Side-chain substitutions in a nanobody against an Elysia lipocalin-family protein

The target was a lipocalin/cytosolic fatty-acid binding domain-containing protein from Elysia, possibly a single domain of it.

Target sequence: MDAGFGKWKVDMDRSQGVEEYALASGTPKEYCTKEVISKSVVTISMDGDEFVSKTEVPGMPAREIRFKIGVPFEYEAADGRKFKITTTYEDGKIVETVVTDKGEEAVTVREFIGDEIKATTTSMGKTSVQYMVKA

Starting nanobody, numbered sequentially along the chain: QVQLQESGGGLEQPGGSLRLSCATSGVTFNLDLVGWYRQAPGKQRELVATFFINAPNLYADFVEGRFTISRDNAKNTVYLQMNGLRPEDTAVYYCHAVEFLFSLFFSLVYWGQGTQVTVSS

The two are predicted to dock like this:
Amino acid sequence: MDAGFGKWKVDMDRSQGVEEYALASGTPKEYCTKEVISKSVVTISMDGDEFVSKTEVPGMPAREIRFKIGVPFEYEAADGRKFKITTTYEDGKIVETVVTDKGEEAVTVREFIGDEIKATTTSMGKTSVQYMVKA
Amino acid sequence: QVQLQESGGGLEQPGGSLRLSCATSGVTFNLDLVGWYRQAPGKQRELVATFFINAPNLYADFVEGRFTISRDNAKNTVYLQMNGLRPEDTAVYYCHAVEFLFSLFFSLVYWGQGTQVTVSS
Repeated sequence: MDAGFGKWKVDMDRSQGVEEYALASGTPKEYCTKEVISKSVVTISMDGDEFVSKTEVPGMPAREIRFKIGVPFEYEAADGRKFKITTTYEDGKIVETVVTDKGEEAVTVREFIGDEIKATTTSMGKTSVQYMVKA
Repeated sequence: QVQLQESGGGLEQPGGSLRLSCATSGVTFNLDLVGWYRQAPGKQRELVATFFINAPNLYADFVEGRFTISRDNAKNTVYLQMNGLRPEDTAVYYCHAVEFLFSLFFSLVYWGQGTQVTVSS
């Protein structure tokens, strides 16, 4: 659990299926590039009894999500859709499950391998594998 | 619910100027990117410009320094100042916005209805 704290960035040279997954999710192709994705930084920390995930991409508003392990929370998108997000810690892995109002599901499994994170996301019949390294 | 409303299109002569506006309303604090695409008859929709906070804005090569994107946060409005207009700039211009769900690698994309820009030949 503590191994996940710190600043992380995606190693696009080693990651697989990222562009295909982003395109399937509807992301415009101009934003699915190595140049854009490699500039993002995710900072994981703790504030009291809450985990804090902060995402920063140059040129975009910083984004912060707060959660507790095993406690679902709701994210409301700009169009009013609601997503239910649950993060668990299972067998040394962080498992994030996101469910939409219509029961659509995406699962991300994060494994700690040395000083790196391997994140595997499965949704929409697609799989993305991201390797995250200390920023 | 977020809505994108374009205005400012119209007919102009070569070399002329237009200022397009995209007013965003509703729950706008979730939007990560806001920008402009265009689509000419018989062509694919193409990126024109994207506004970035605290970074250089993104412009398509064909803009060639003629257009400037800007944002007025107090009005939740993004502008495209179009100078040096050419007949090939004739297209429907769409405001678009993107909301990234990084934990999912999901993005949600929002489009306006479009505003026609016509540059006489």

All structures and binding outcomes here were computed, with no affinity measurements behind them.

1. In the binder's CDR2, Phe52 to Ser and Ile53 to Met were together predicted to weaken binding. Both original residues had rested against target Gly59, with Ile53 also reaching Pro61. The variant could not be placed reliably, and neither substitution could be blamed individually.

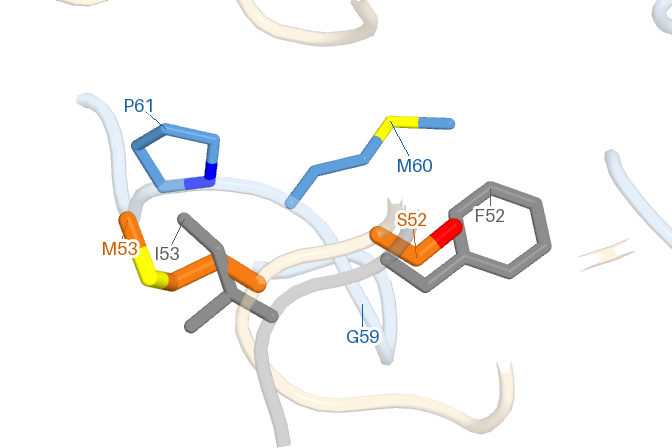
Phe52 to Ser and Ile53 to Met on the parent's pose, with old side chains gray, new ones orange, and target Gly59, Met60 and Pro61 blue. Throughout, dashed lines are the polar contacts of just the one model drawn; the text counts only contacts that most of the models share.

2. Phe106 to Ile, in CDR3, left predicted binding essentially unchanged. Packing against target Ser25 disappeared, while the backbone of binder Ser103 gained a hydrogen bond to target Arg110, perhaps compensating. The parent was kept.

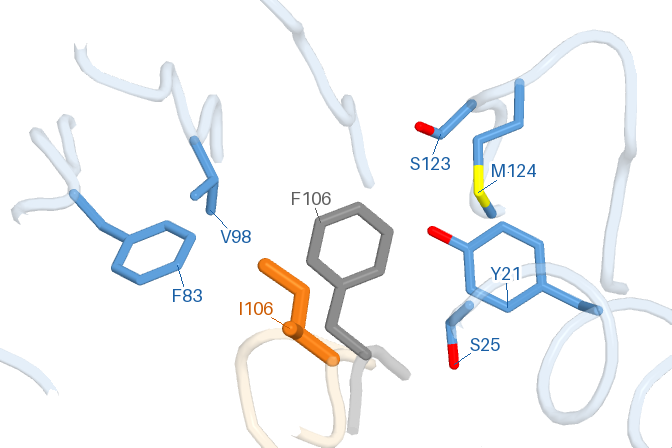
Phe106 to Ile beside target Tyr21, Ser25 and Phe83.

3. Asp32 to Glu in CDR1, paired with Phe51 to Ile in CDR2, had a negative predicted effect. Asp32 had formed a salt bridge with target Arg63, whereas Phe51 only grazed Gly59. A longer acid might fit that bridge poorly, but the variant's pose was uncertain and the substitutions were not separated.

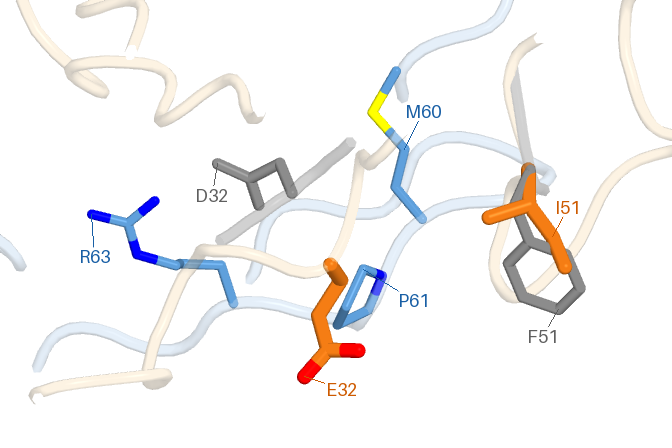
Asp32 to Glu and Phe51 to Ile on the parent's pose, with target Met60, Pro61 and Arg63.

4. Glu99 to Tyr, in CDR3, was predicted to destabilize the complex greatly. Glutamate had hydrogen-bonded to target Tyr75 and the Ala78 backbone. No dependable pose emerged, possibly because a bulky, neutral ring could not reproduce the carboxylate's bonds.

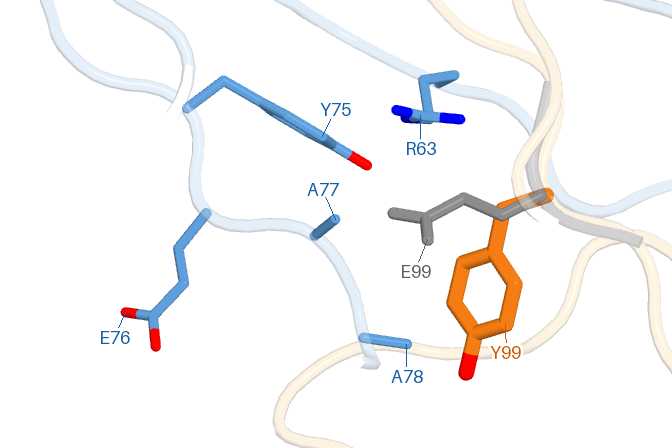
Glu99 to Tyr on the parent's pose, near target Tyr75, Ala77 and Ala78.

5. With Phe106 to Ser in CDR3, predicted binding improved. Serine still touched target Ser25, and neighboring binder Ser107 gained a hydrogen bond to the target's Gly26 backbone, although some contacts with Tyr31 and Gly59 were lost. A small polar residue may have let the loop settle better than phenylalanine or isoleucine did. This variant became the parent.

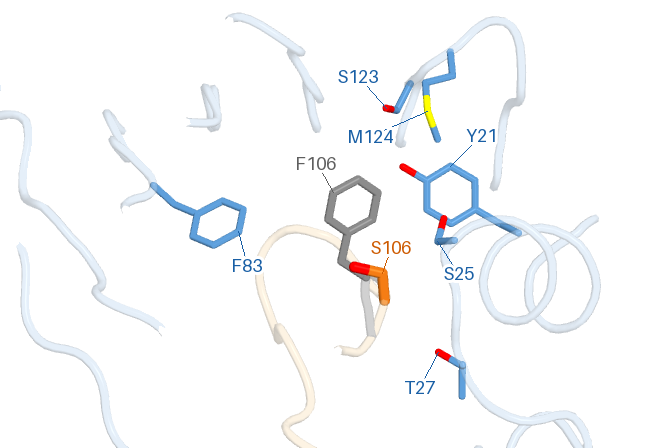
Phe106 to Ser with target Tyr21, Ser25 and Thr27.

6. Asn54 to Leu, in CDR2, was expected to hurt binding. Asparagine had made no consistent contact, and leucine added packing against target Gly59, so the contacts did not explain the result.

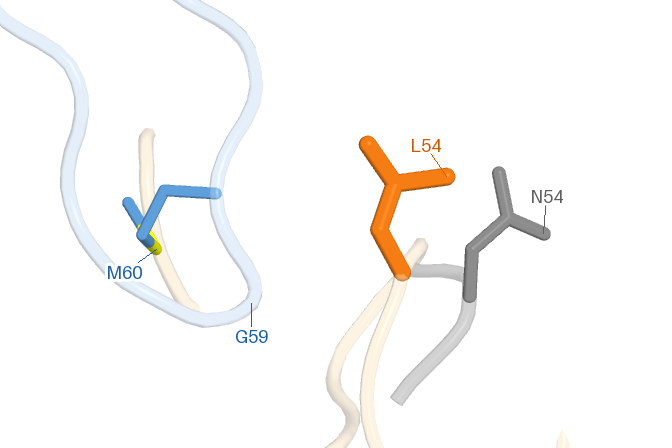
Asn54 to Leu beside target Gly59 and Met60.

7. Ser107 to Ala, in CDR3, was predicted to strengthen binding. Serine's hydrogen bonds to the backbone of target Gly26 and Thr27 gave way to a bond between the backbones of Ala107 and target Ser25. Binder Leu104 also gained a backbone hydrogen bond to target Thr27 and packing against Ile37. Removing a hydroxyl apparently let the surrounding loop fit better, and the substitution was carried forward.

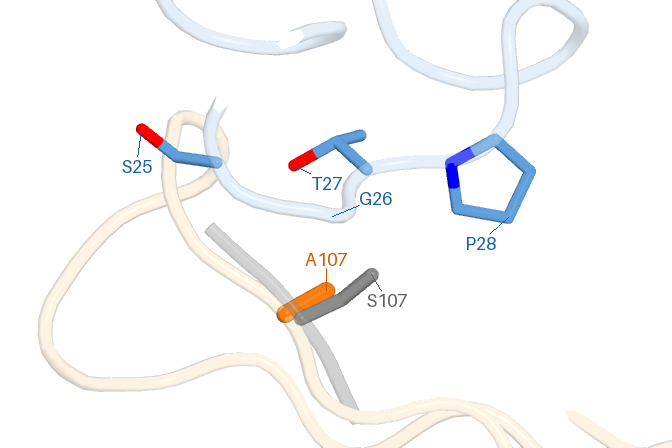
Ser107 to Ala along target Ser25, Gly26, Thr27 and Pro28.

8. Ile53 to Thr, in CDR2, reduced predicted binding. The backbone hydrogen bond with target Gly59 survived, but packing against Pro61 did not, suggesting that the larger hydrocarbon side chain mattered.

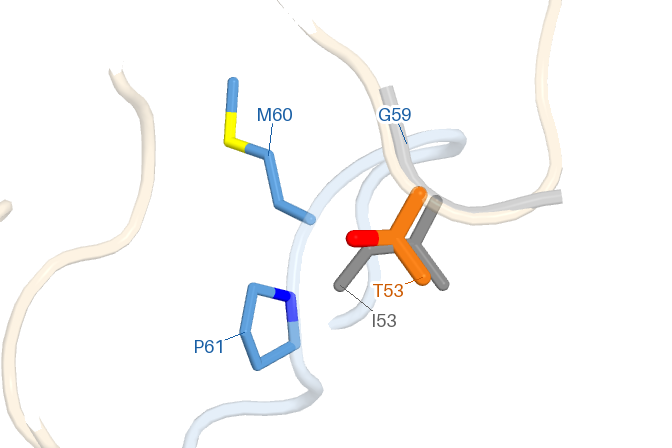
Ile53 to Thr near target Gly59, Met60 and Pro61.

9. For Leu104 to Gly in CDR3, the predicted effect was negative. Packing against target Ile37 and Val57 vanished, and the backbone hydrogen bond switched from target Thr27 to Tyr21. Binder Phe105 left target Val18, Tyr21 and Ala22 for Phe83 and Val98. Leucine probably anchored a loop that flexible glycine allowed to rearrange.

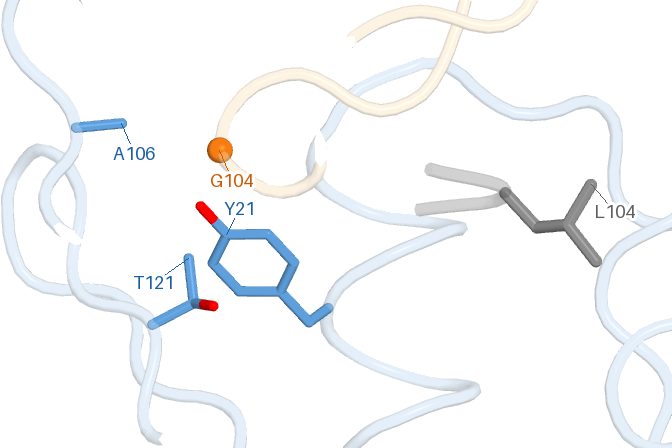
Leu104 to Gly, with the parent laid onto the new pose, near target Tyr21, Ala106 and Thr121.

10. Leu33 to Ala in CDR1 and Phe105 to Leu in CDR3 were jointly predicted to weaken binding sharply. Leu33 had packed against target Tyr31 and Met60, whereas alanine merely brushed Tyr31. Leu105 kept target Val18, Tyr21 and Gln130 but lost Ala22 and Ile37. Shrinking two hydrophobic side chains plausibly left gaps, though their separate effects were unresolved.

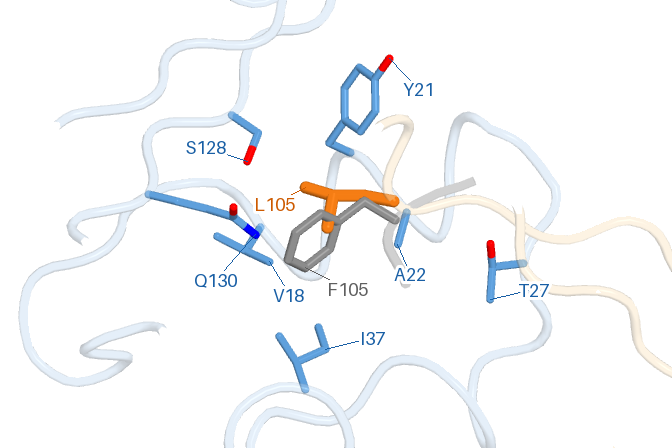
Phe105 to Leu among target Val18, Tyr21, Ala22, Ile37 and Gln130.

11. Asn54 to Leu, now on the parent carrying Ala107, had a strongly negative predicted effect. Unlike asparagine, leucine lay against target Gly59 and Met60 and formed a backbone hydrogen bond with Gly59. However, binder Leu104 lost its bond to target Thr27, and Phe105 lost target Tyr21. The local gain may have come at CDR3's expense.

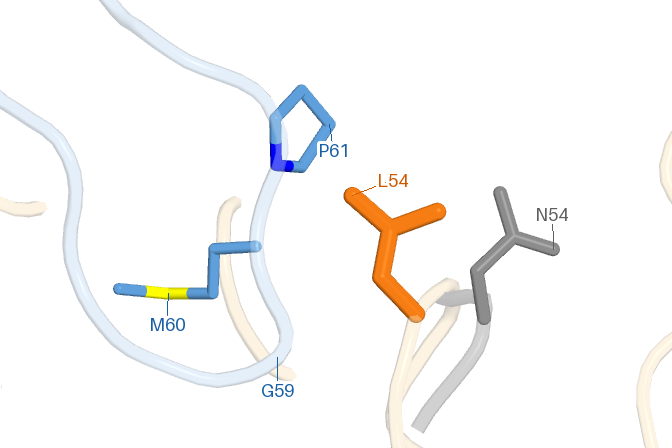
Asn54 to Leu with target Gly59, Met60 and Pro61.

12. The binder's Val98 to Tyr, in CDR3, was expected to hurt binding considerably. Both residues contacted target Pro28 and Tyr31, but Leu104 lost target Thr27 and Ile37, and Ala107 lost its bond with target Ser25. The larger ring probably displaced the loop.

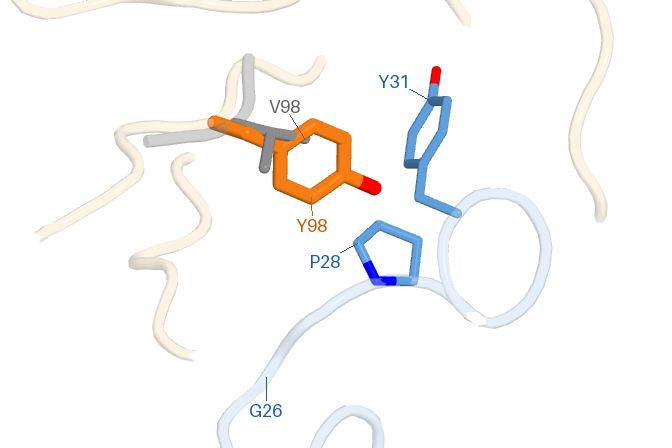
Val98 to Tyr facing target Gly26, Pro28 and Tyr31.

13. Tyr110 to Arg, in CDR3, greatly reduced predicted binding. The ring had lain against target Ala78 and Asp79, and the variant had no trustworthy pose. Although arginine can pair with aspartate, aromatic packing seemed more useful here.

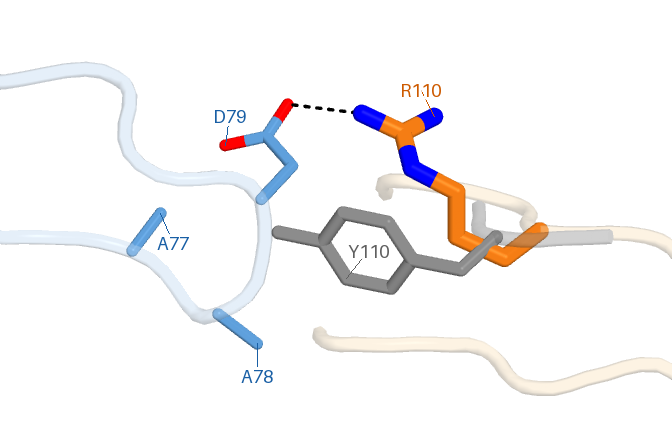
Tyr110 to Arg beside target Ala77, Ala78 and Asp79.

14. The predicted effect of Val27 to Ala, in CDR1, was roughly neutral. Either side chain reached target Ala78, suggesting that valine's extra bulk contributed little. The parent retained valine.

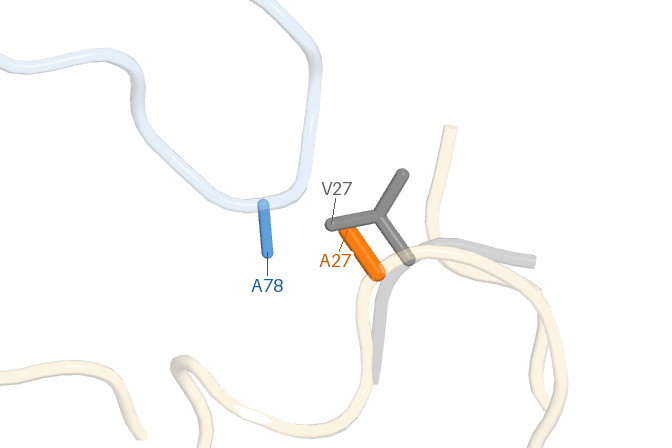
Val27 to Ala next to target Ala78.

15. Leu33 to Tyr, in CDR1, was predicted to destabilize the complex markedly. Tyrosine preserved packing against target Tyr31 and Met60 and added a hydrogen bond to the Pro58 backbone. Yet Leu104 lost target Thr27 and Ile37, and Phe105 lost target Tyr21. Accommodating the ring may have unseated CDR3.

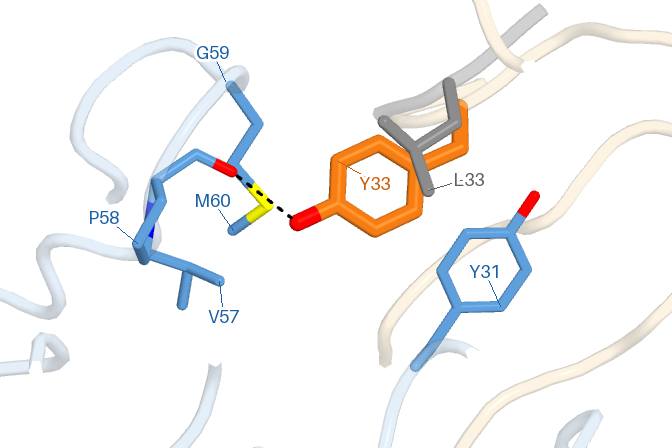
Leu33 to Tyr among target Tyr31, Pro58 and Met60.

16. Phe105 to Leu and Val109 to Asn, both in CDR3, were together predicted to stabilize the complex. Leu105 retained only target Tyr21 among phenylalanine's partners, while position 109 exchanged packing against target Pro28 for a hydrogen bond to the Gly26 backbone. Leu104 also reached target Val36, and Tyr110 bonded to the target's Asp79 backbone. These gains may have outweighed the lost packing, but neither substitution was tested alone. Both entered the parent.

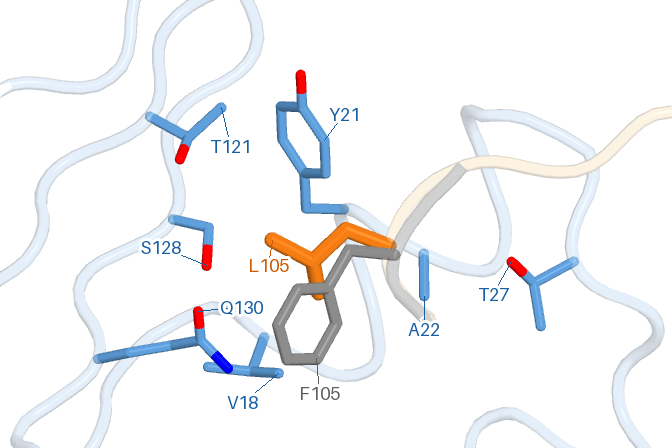
Phe105 to Leu near target Val18, Tyr21 and Ala22.

17. Phe52 to Pro, in CDR2, was predicted to weaken binding severely. Packing against target Gly59 became marginal, and hydrogen bonds disappeared between binder Val2 and target Ala78, and between binder Asn30 and target Arg63 and Glu76. Proline's constrained backbone may have shifted how the nanobody sat.

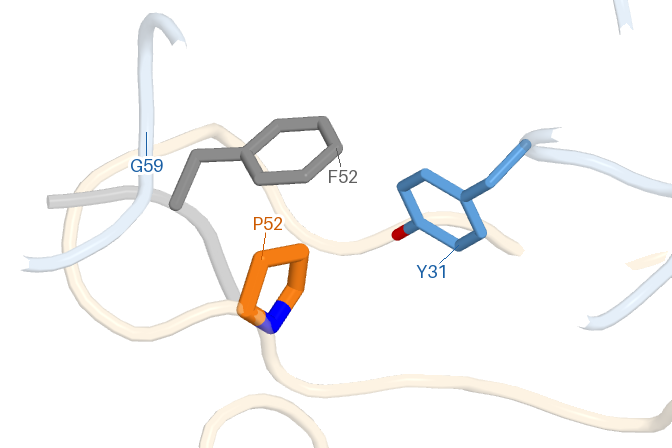
Phe52 to Pro with target Tyr31 and Gly59.

18. After Phe51 to Tyr in CDR2, predicted binding was about the same. A glancing contact with target Gly59 disappeared, while binder Gln1 gained a hydrogen bond to the target's Gly80 backbone. Position 51 appeared peripheral, and the parent was kept.

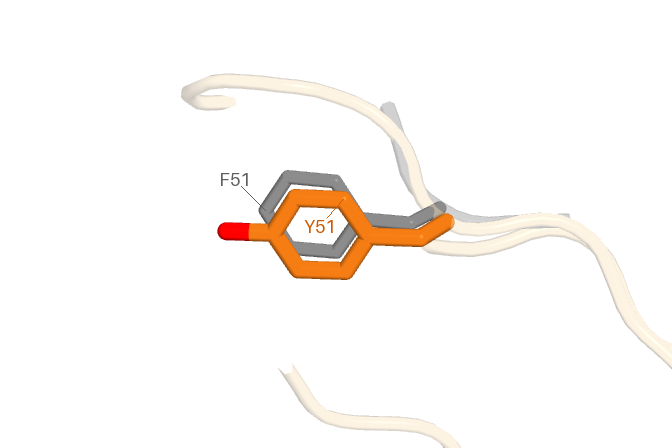
Phe51 to Tyr, with no target residue near enough to draw.

The best design was variant 16, with predicted binding greatly improved over the start. It carried Phe105 to Leu, Phe106 to Ser, Ser107 to Ala and Val109 to Asn.

Final sequence: QVQLQESGGGLEQPGGSLRLSCATSGVTFNLDLVGWYRQAPGKQRELVATFFINAPNLYADFVEGRFTISRDNAKNTVYLQMNGLRPEDTAVYYCHAVEFLFSLLSALNYWGQGTQVTVSS

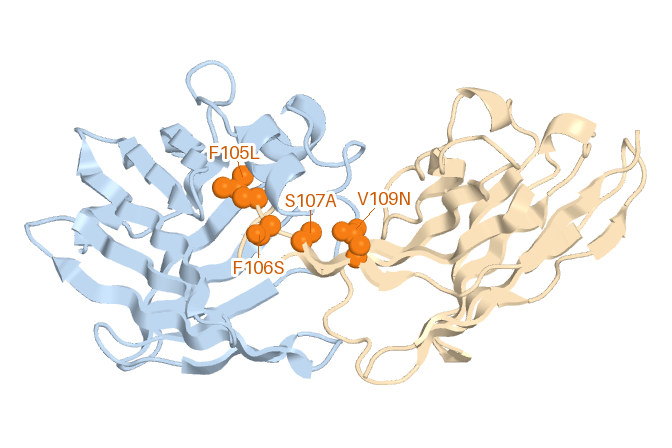
The final complex, with the target pale blue, the binder pale orange and substituted side chains as orange spheres.

Against this target, the predictions favored a CDR3 with hydrophobic anchors: Leu101 and Phe102 against the target strand bearing Phe83, Leu104 against target Val36, Ile37 and Val57, and Leu105 against target Tyr21. Along target Ser25 to Thr27, they favored small Ser106 and Ala107 and, in combination with Leu105, a hydrogen-bonding Asn109.

Elsewhere on the binder, the predictions favored keeping Glu99 for hydrogen bonds, aromatic Tyr110 and Phe52, aliphatic Leu33 and Ile53, and probably Asp32 for its salt bridge to target Arg63. They disfavored tyrosine at binder positions 33, 98 and 99, proline at 52, threonine at 53, leucine at 54, glycine at 104 and arginine at 110. Added contacts were not expected to help when Leu104 lost its hold on target Thr27.